# Tuning a nanobody against an EthD domain-containing protein

The surface this nanobody covers, on an EthD domain-containing protein from Periconia, is a helical stretch beside a patch of strands. It mixes hydrophobic side chains with charges of both signs.

Target: MSSSPTTPGLIITLLVKRKPNLTFNETYLHETHIPLVEKHWGPHGLINRTAARVLDETSEYAYSITMTWDSEEAWMKAAQDEEGMRSVREDVGGVTDGEVILIIGKVL

Starting nanobody: EVQLVESGGGLVQAGGSLRLSCVASGISIRYRLLAWYRQPPGNERDWVATILDDKTEYADSVKGRFTVSRDNAKNTLYLQMNSLEPEDTATYYCWDAQSDIWGQGTLVTVSS

Modelled complex:
């Protein structure tokens, strides 16, 4: 049986690197990108996503997005939806023109 | 720069076996989500198998016949294909989810 929504097994962290004149469109994120993510990955066990602006302006990173998943298996099934993966990844350009680093971690 | 290069494809009789290799450079394959896909002639690309850490998953059509594995020392992903059927004829691609990089593909033809 899959774990409950309050017992995540995997965390994916996206970090947006800081650069001069970085664009980050918060309206697009909330009104377009997040609904797209929910459409493709919600059925596969994505529990939560939280976006934050990094407060330390000297940090190498300007924004972070944390996604919690039911399990490693849930993320593996989401990844097999190649069209969904491509759609979400290609839509990132509507949110930001920055380099995005993806970090995958197993919940301890 | 991430690169993935598949090899090991070829012509094989039904019932036979092949092992495909995907050599990675620019990344360590350890702890990454990697997958095999295939594109049959004239058809769309289909998922075959995925590996993440010590977990593997397979499409129903290949379960029990195909095994995905990796050799971290050689930075290589493998697909062992047994009991091949003509329906397995396709170009096989490896894919790294984190970078969204695909290999060039290797053709497998299974003759009846």
């Amino acid at each position: 049986m899959s774990s409950s929504p309050t017992t995540p097994g995997l965390i994916i962290t996206l970090l947006v690197k800081r650069k001069p004149n970085l664009t980050f469109n918060e309206t697009y994120l909330h009104e377009t990108h997040i609904p797209l993510v929910e459409k493709h990955w919600g059925p596969h066990g994505l529990i939560n996503r939280t976006a934050a602006r990094v407060l330390d302006e000297t940090s190498e990173y300007a924004y972070s997005i944390t996604m919690t998943w039911d399990s490693e298996e849930a993320w593996m099934k989401a990844a097999q939806d190649e069209e969904g993966m491509r759609s979400v990844r290609e839509d990132v350009g509507g949110v930001t023109d920055g380099e995005v680093i993806l970090i995958i971690g197993k919940v301890l | 720069e991430v690169q993935l290069v598949e090899s090991g494809g070829g012509l094989v009789q039904a019932g036979g076996s092949l092992r495909l290799s995907c050599v990675a450079s620019g990344i360590s394959i350890r702890y990454r989500l990697l997958a095999w896909y295939r594109q049959p002639p004239g058809n769309e690309r289909d998922w075959v198998a995925t590996i993440l850490d010590d977990k593997t998953e397979y499409a129903d059509s290949v379960k029990g016949r195909f095994t995905v594995s990796r050799d971290n020392a050689k930075n290589t992903l493998y697909l062992q294909m047994n009991s091949l059927e003509p329906e397995d004829t396709a170009t096989y691609y490896c894919w790294d989810a984190q970078s969204d990089i695909w290999g060039q593909g290797t053709l497998v033809t299974v003759s009846s």

Every structure and outcome here comes from computation, not from measurement. Numbering runs sequentially along each chain, without an antibody scheme. Mutations always belong to the binder, and each variant is compared with the current lead, initially the starting nanobody.

## 1. D53T in CDR2

The binder bearing D53T is predicted to stick to the target about as well as the current lead. Threonine removes a negative charge, but neither design docks reliably, so there are no contacts to compare.

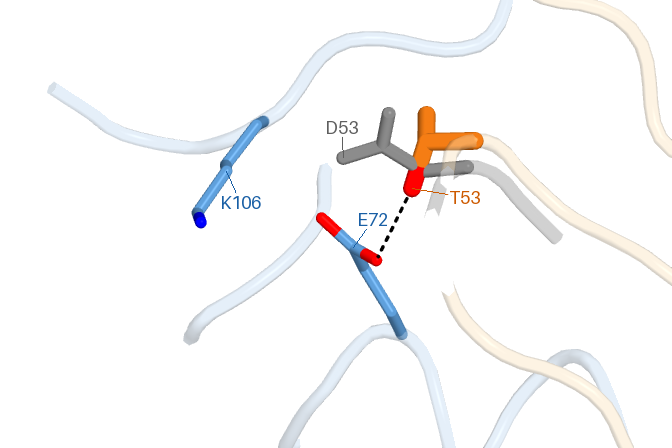
D53T near target E72 and K106, with the old side chain gray, the new one orange and target residues blue. In every panel, a dashed line is a polar contact in that particular model; the description keeps to bonds found in a majority of the models.

## 2. D100A in CDR3

Under D100A, predicted affinity hardly moves. Alanine trims away the carboxylate, and the binder's placement remains uncertain, so we learn little about this position.

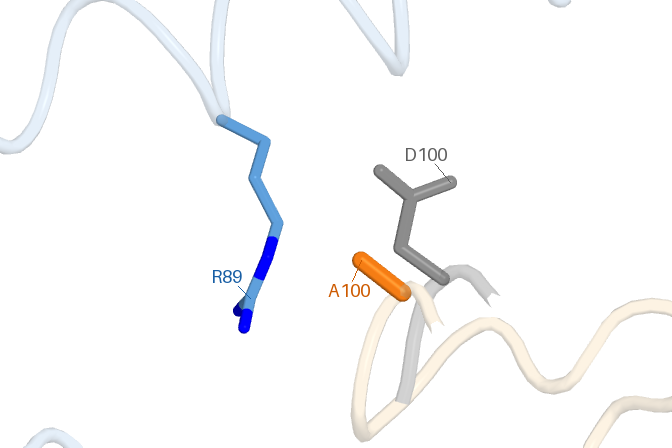
D100A shown with target R89.

## 3. L52R in CDR2

Should L52R be made, recognition of the target is expected to deteriorate. A long, charged side chain replaces a hydrophobic one, but without a dependable pose the cause stays open.

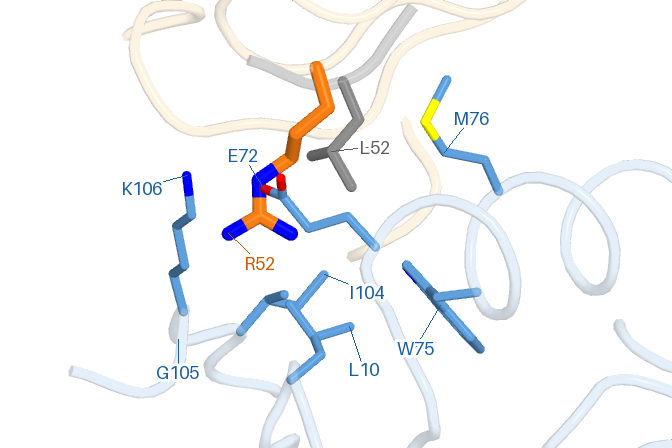
L52R amid target E72, W75, M76 and I104.

## 4. A97V in CDR3

Predicted affinity after A97V is improved, and a credible pose emerges. V97 rests against target A79, while its backbone hydrogen-bonds to target R89. Valine's extra methyl groups may help seat the loop on the helical surface. This variant becomes the current lead.

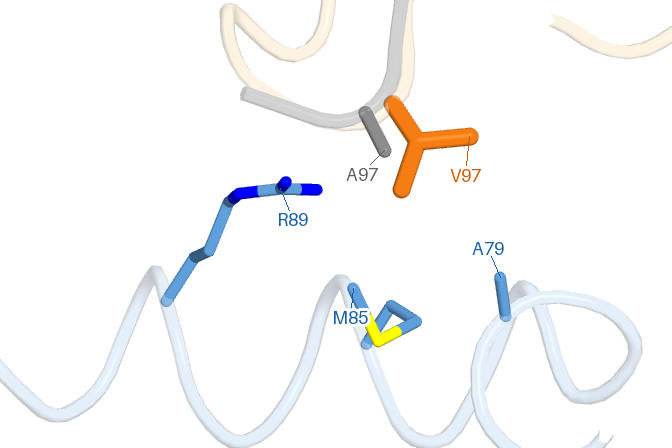
A97V with target A79, M85 and R89.

## 5. Q98M in CDR3

Q98M is annotated as affinity-reducing in the model. Glutamine and methionine both lie against target L102 and I104. Methionine looks a natural partner for these hydrophobic strand residues, and the contacts do not explain the loss.

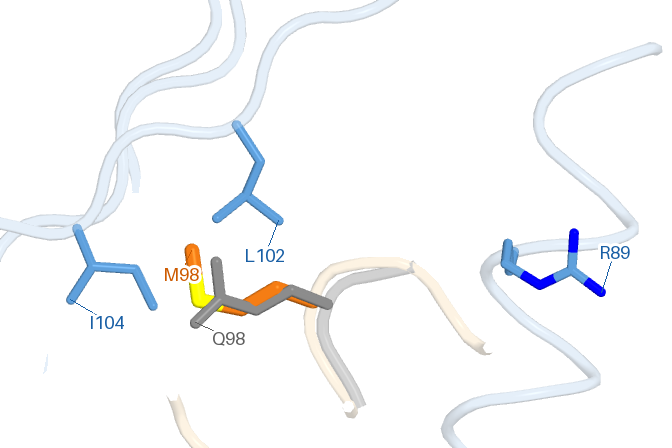
Q98M beside target L102 and I104.

## 6. W95R in CDR3

The W95R variant's predicted affinity is lower than the current lead's. Tryptophan lies against target E82 and M85, whereas arginine forms a salt bridge with E82 but approaches the positive target R89.

Binder Y37 trades its hydrogen bonds to the backbone of target A79 and Q80 for one to E82. Binder L33 leaves A79, and binder L52 reaches target I104. Repulsion and lost aromatic packing plausibly outweigh the gains.

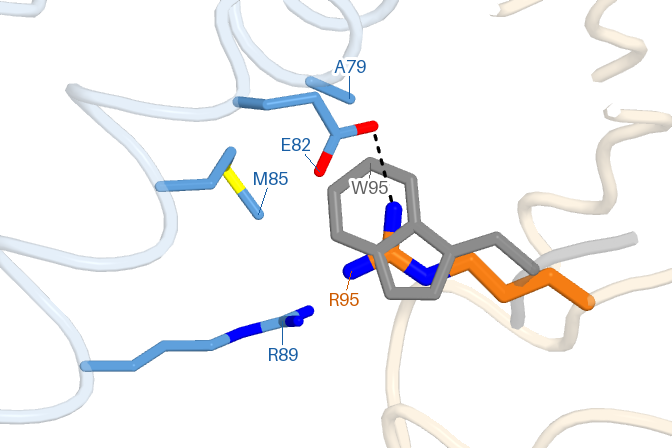
W95R among target E82, M85 and R89.

## 7. L52I in CDR2

The binder bearing L52I is modelled to hold the target about as well as the current lead. Leucine touches target E72 and M76, while isoleucine keeps only M76, and binder K55 slips off M76. Staying hydrophobic appears sufficient here, though leucine is retained.

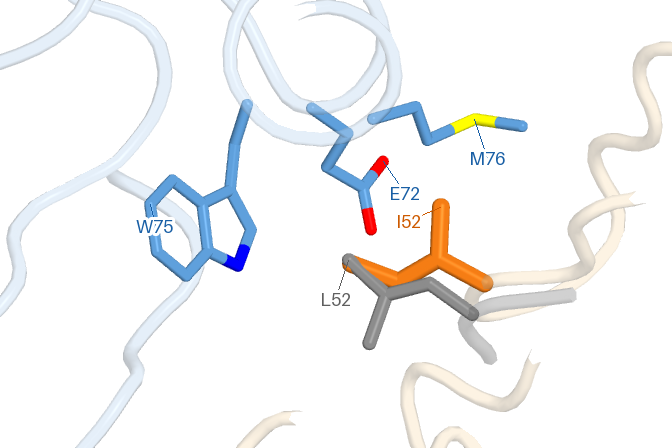
L52I with target E72, W75 and M76.

## 8. D53P in CDR2

Under D53P, computed affinity moves downward. Aspartate sits near the like-charged target E72, yet replacing it with proline leaves no reliable pose. Since threonine made little difference earlier, proline's backbone constraint may be the problem.

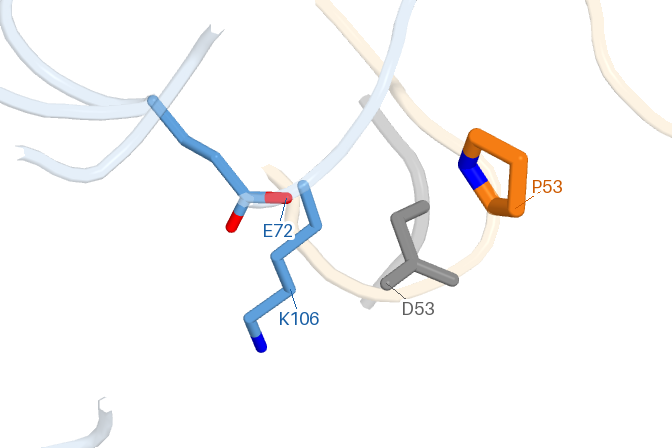
D53P near target E72 and K106.

## 9. V97S in CDR3

With V97S, recognition is predicted to weaken. Serine preserves the backbone hydrogen bond to target R89 but loses valine's contact with target A79. Binder W95 shifts from target E82 to A79. Both alanine and serine trail valine, suggesting that some hydrophobic bulk helps.

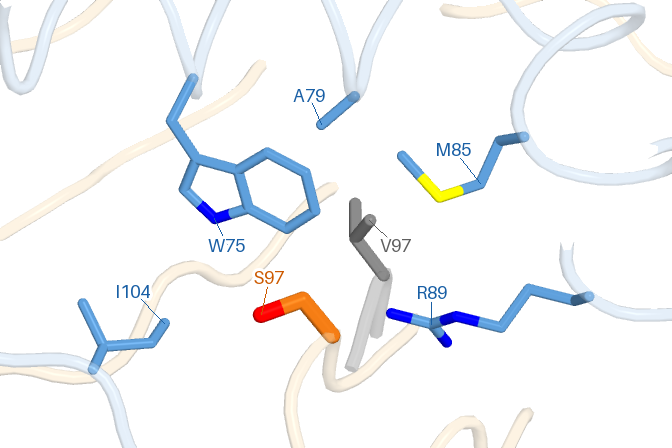
V97S with target A79, M85 and R89.

## 10. W95Y in CDR3

Predicted affinity after W95Y is essentially unchanged. Tyrosine exchanges packing on target E82 and M85 for a hydrogen bond to target R89. Binder L33 loses target A79, and binder Y37 loses its bonds to the target backbone. An aromatic ring with a new polar contact may compensate, but tryptophan stays.

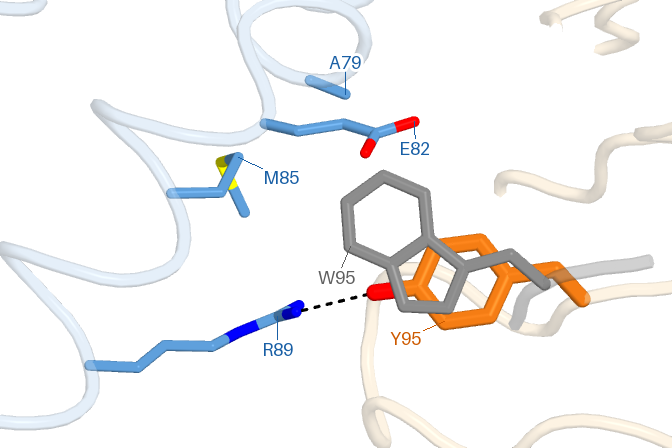
W95Y among target E82, M85 and R89.

## 11. Q98L in CDR3

The model marks Q98L as affinity-reducing. Leucine still meets target L102 and I104, but binder L33 and Y37 lose contacts with target A79, and binder K55 stops packing against target E72. Two hydrophobic replacements now fall short, hinting that glutamine's polar amide matters.

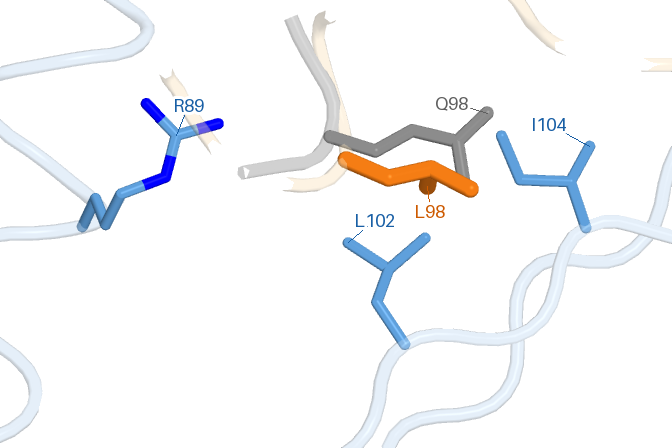
Q98L beside target L102 and I104.

## 12. D100F in CDR3

The D100F variant's computed affinity is about the same as the current lead's. Aspartate both touches target R89 and forms a salt bridge with it. Phenylalanine instead spreads over R89 and target M85, and binder V97 loses its backbone bond to R89. Broader packing seems to offset the lost polar interactions. Aspartate is kept.

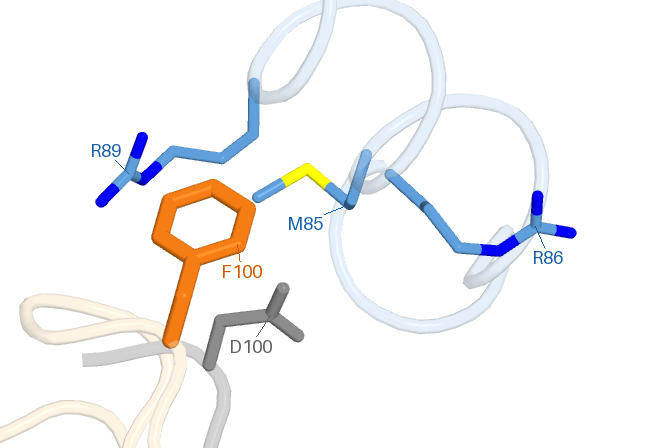
D100F with target M85 and R89.

## 13. W95N in CDR3

The binder bearing W95N is expected to stick less well than the current lead. Asparagine makes no lasting contact where tryptophan covered target E82 and M85. Binder L33 and V97 both leave target A79, and binder Y37 loses its bond to target Q80.

New salt bridges join binder R45 to E82 and binder E57 to target K77, but apparently cannot replace the ring's packing.

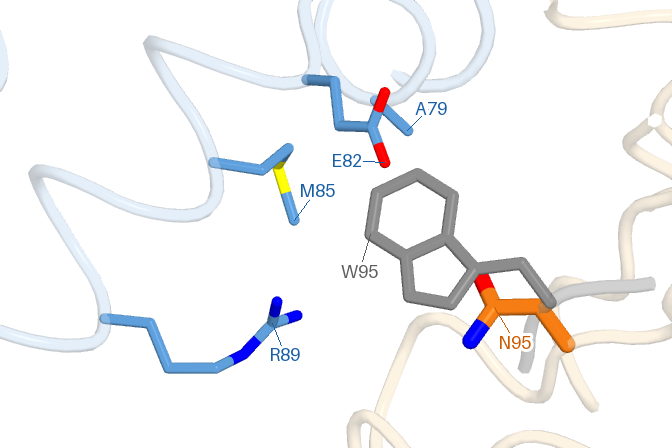
W95N among target A79, E82, M85 and R89.

## 14. L33Q in CDR1

Under L33Q, predicted affinity rises sharply. Leucine lies against target W75, M76 and A79, whereas glutamine concentrates on W75, adding a hydrogen bond to its packing. Binder Q98 also gains a hydrogen bond to the backbone of target L102.

These directional bonds may fix the pose more precisely, even though binder Y37 and V97 lose contacts with A79 and binder W95 leaves target E82. The current lead now carries A97V and L33Q.

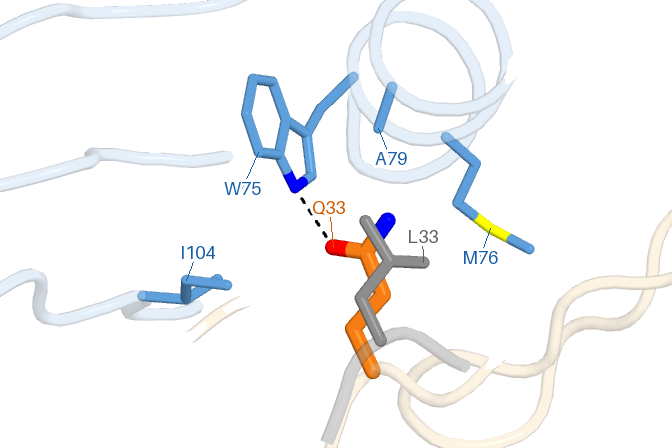
L33Q with target W75, M76 and A79.

## 15. L52I in CDR2

Should L52I be made with Q33 in place, modelled recognition deteriorates greatly. Isoleucine again keeps target M76 and loses target E72, and binder K55 again leaves M76. This time I52 and binder Q98 reach target I104, and binder D54 moves away from the like-charged E72.

These contacts scarcely explain so large a drop. Perhaps the adjusted interface is less forgiving of side-chain shape: a mutation that is neutral in one background need not be neutral in another.

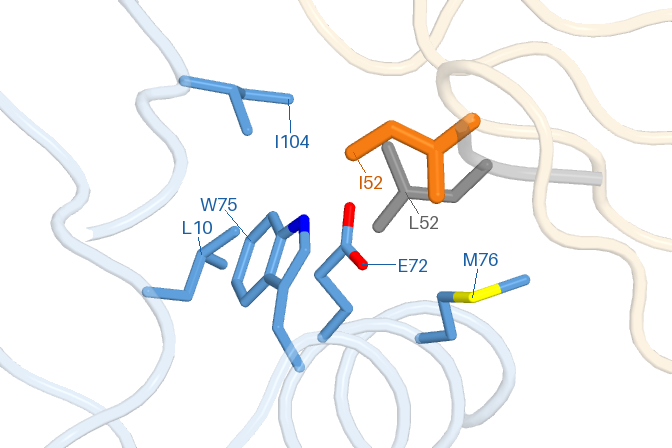
L52I amid target E72, M76 and I104.

## 16. D100S in CDR3

Predicted affinity after D100S is greatly reduced. Serine offers target R89 a hydrogen bond in place of aspartate's salt bridge and packing. Binder Y37, W95 and W102 lose contacts with target Q80, M85 and E82, respectively.

Serine has neither aspartate's charge nor phenylalanine's breadth, which may explain the loss. Alanine also lacks both, but was tried before the binder had a settled pose.

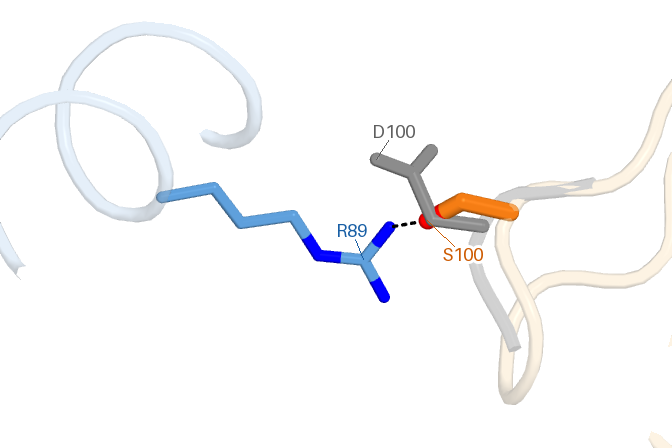
D100S shown with target R89.

## 17. W95Q in CDR3

W95Q is computed to be strongly affinity-reducing. Tryptophan rests on target M85, while the glutamine variant cannot be placed with confidence. Only tyrosine has matched tryptophan here, which points to a need for an aromatic ring.

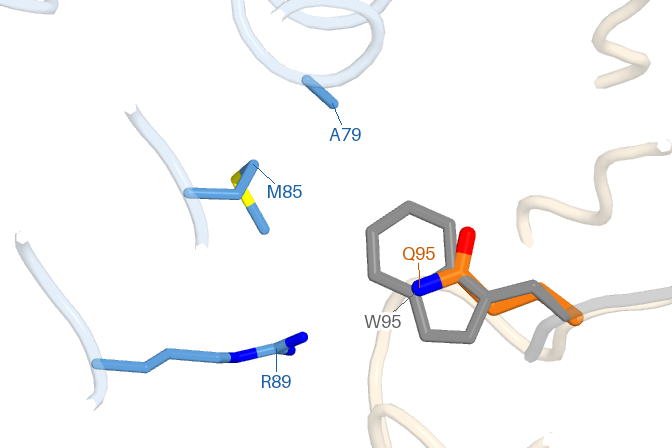
W95Q laid onto the earlier design's pose, with target A79, M85 and R89.

## 18. E57I in CDR2

The E57I variant's predicted affinity is higher than the current lead's. Glutamate touches target M76 and forms a salt bridge with target K77, whereas isoleucine packs against both. Binder Y37 loses its packing on target E82.

Lysine has a long hydrocarbon stem, and covering it along with methionine may be worth more than the charge pair. This variant becomes the current lead.

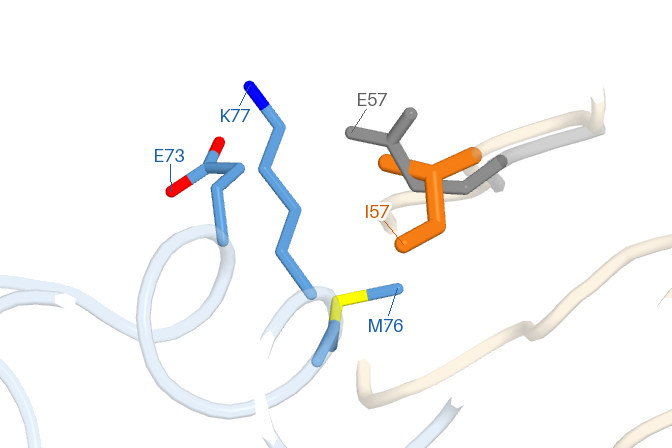
E57I beside target M76 and K77.

## What this target wants from a binder

The best design combines A97V, L33Q and E57I. It has a confidently modelled interface and is predicted to bind far better than the starting nanobody.

Final nanobody: EVQLVESGGGLVQAGGSLRLSCVASGISIRYRQLAWYRQPPGNERDWVATILDDKTIYADSVKGRFTVSRDNAKNTLYLQMNSLEPEDTATYYCWDVQSDIWGQGTLVTVSS

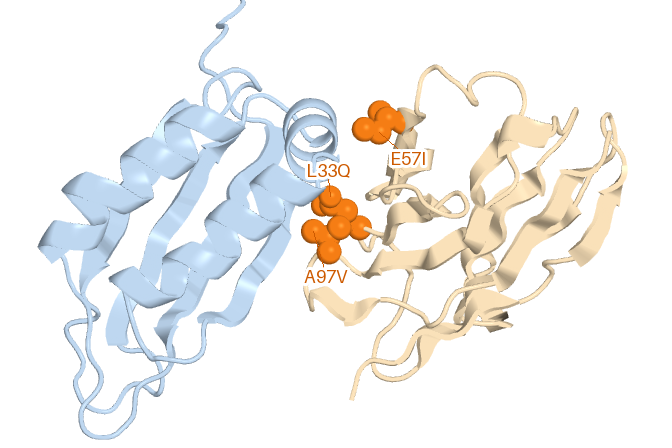
The whole final complex, with the target pale blue, the binder pale orange and side chains that differ from the start as orange spheres.

The predictions favor glutamine at binder positions 33 and 98, hydrogen-bonding to target W75 and the backbone of target L102. They favor hydrophobic cover for target M76 from binder L52 and I57, with I57 extending over target K77.

In CDR3, they favor an aromatic residue at 95, where tryptophan meets target M85, and valine at 97, although valine's early contact with target A79 does not persist. Aspartate at 100 pairs with target R89; phenylalanine matched it in an earlier lead. Salt bridges from binder R45, D53 and K55 to target E82, K106 and E72, respectively, also support the modelled interface.

The predictions argue against the non-aromatic residues tried at binder position 95, serine at 97 or 100, methionine or leucine at 98, proline at 53, and arginine at 52. Once Q33 is present, even isoleucine at 52 is best avoided.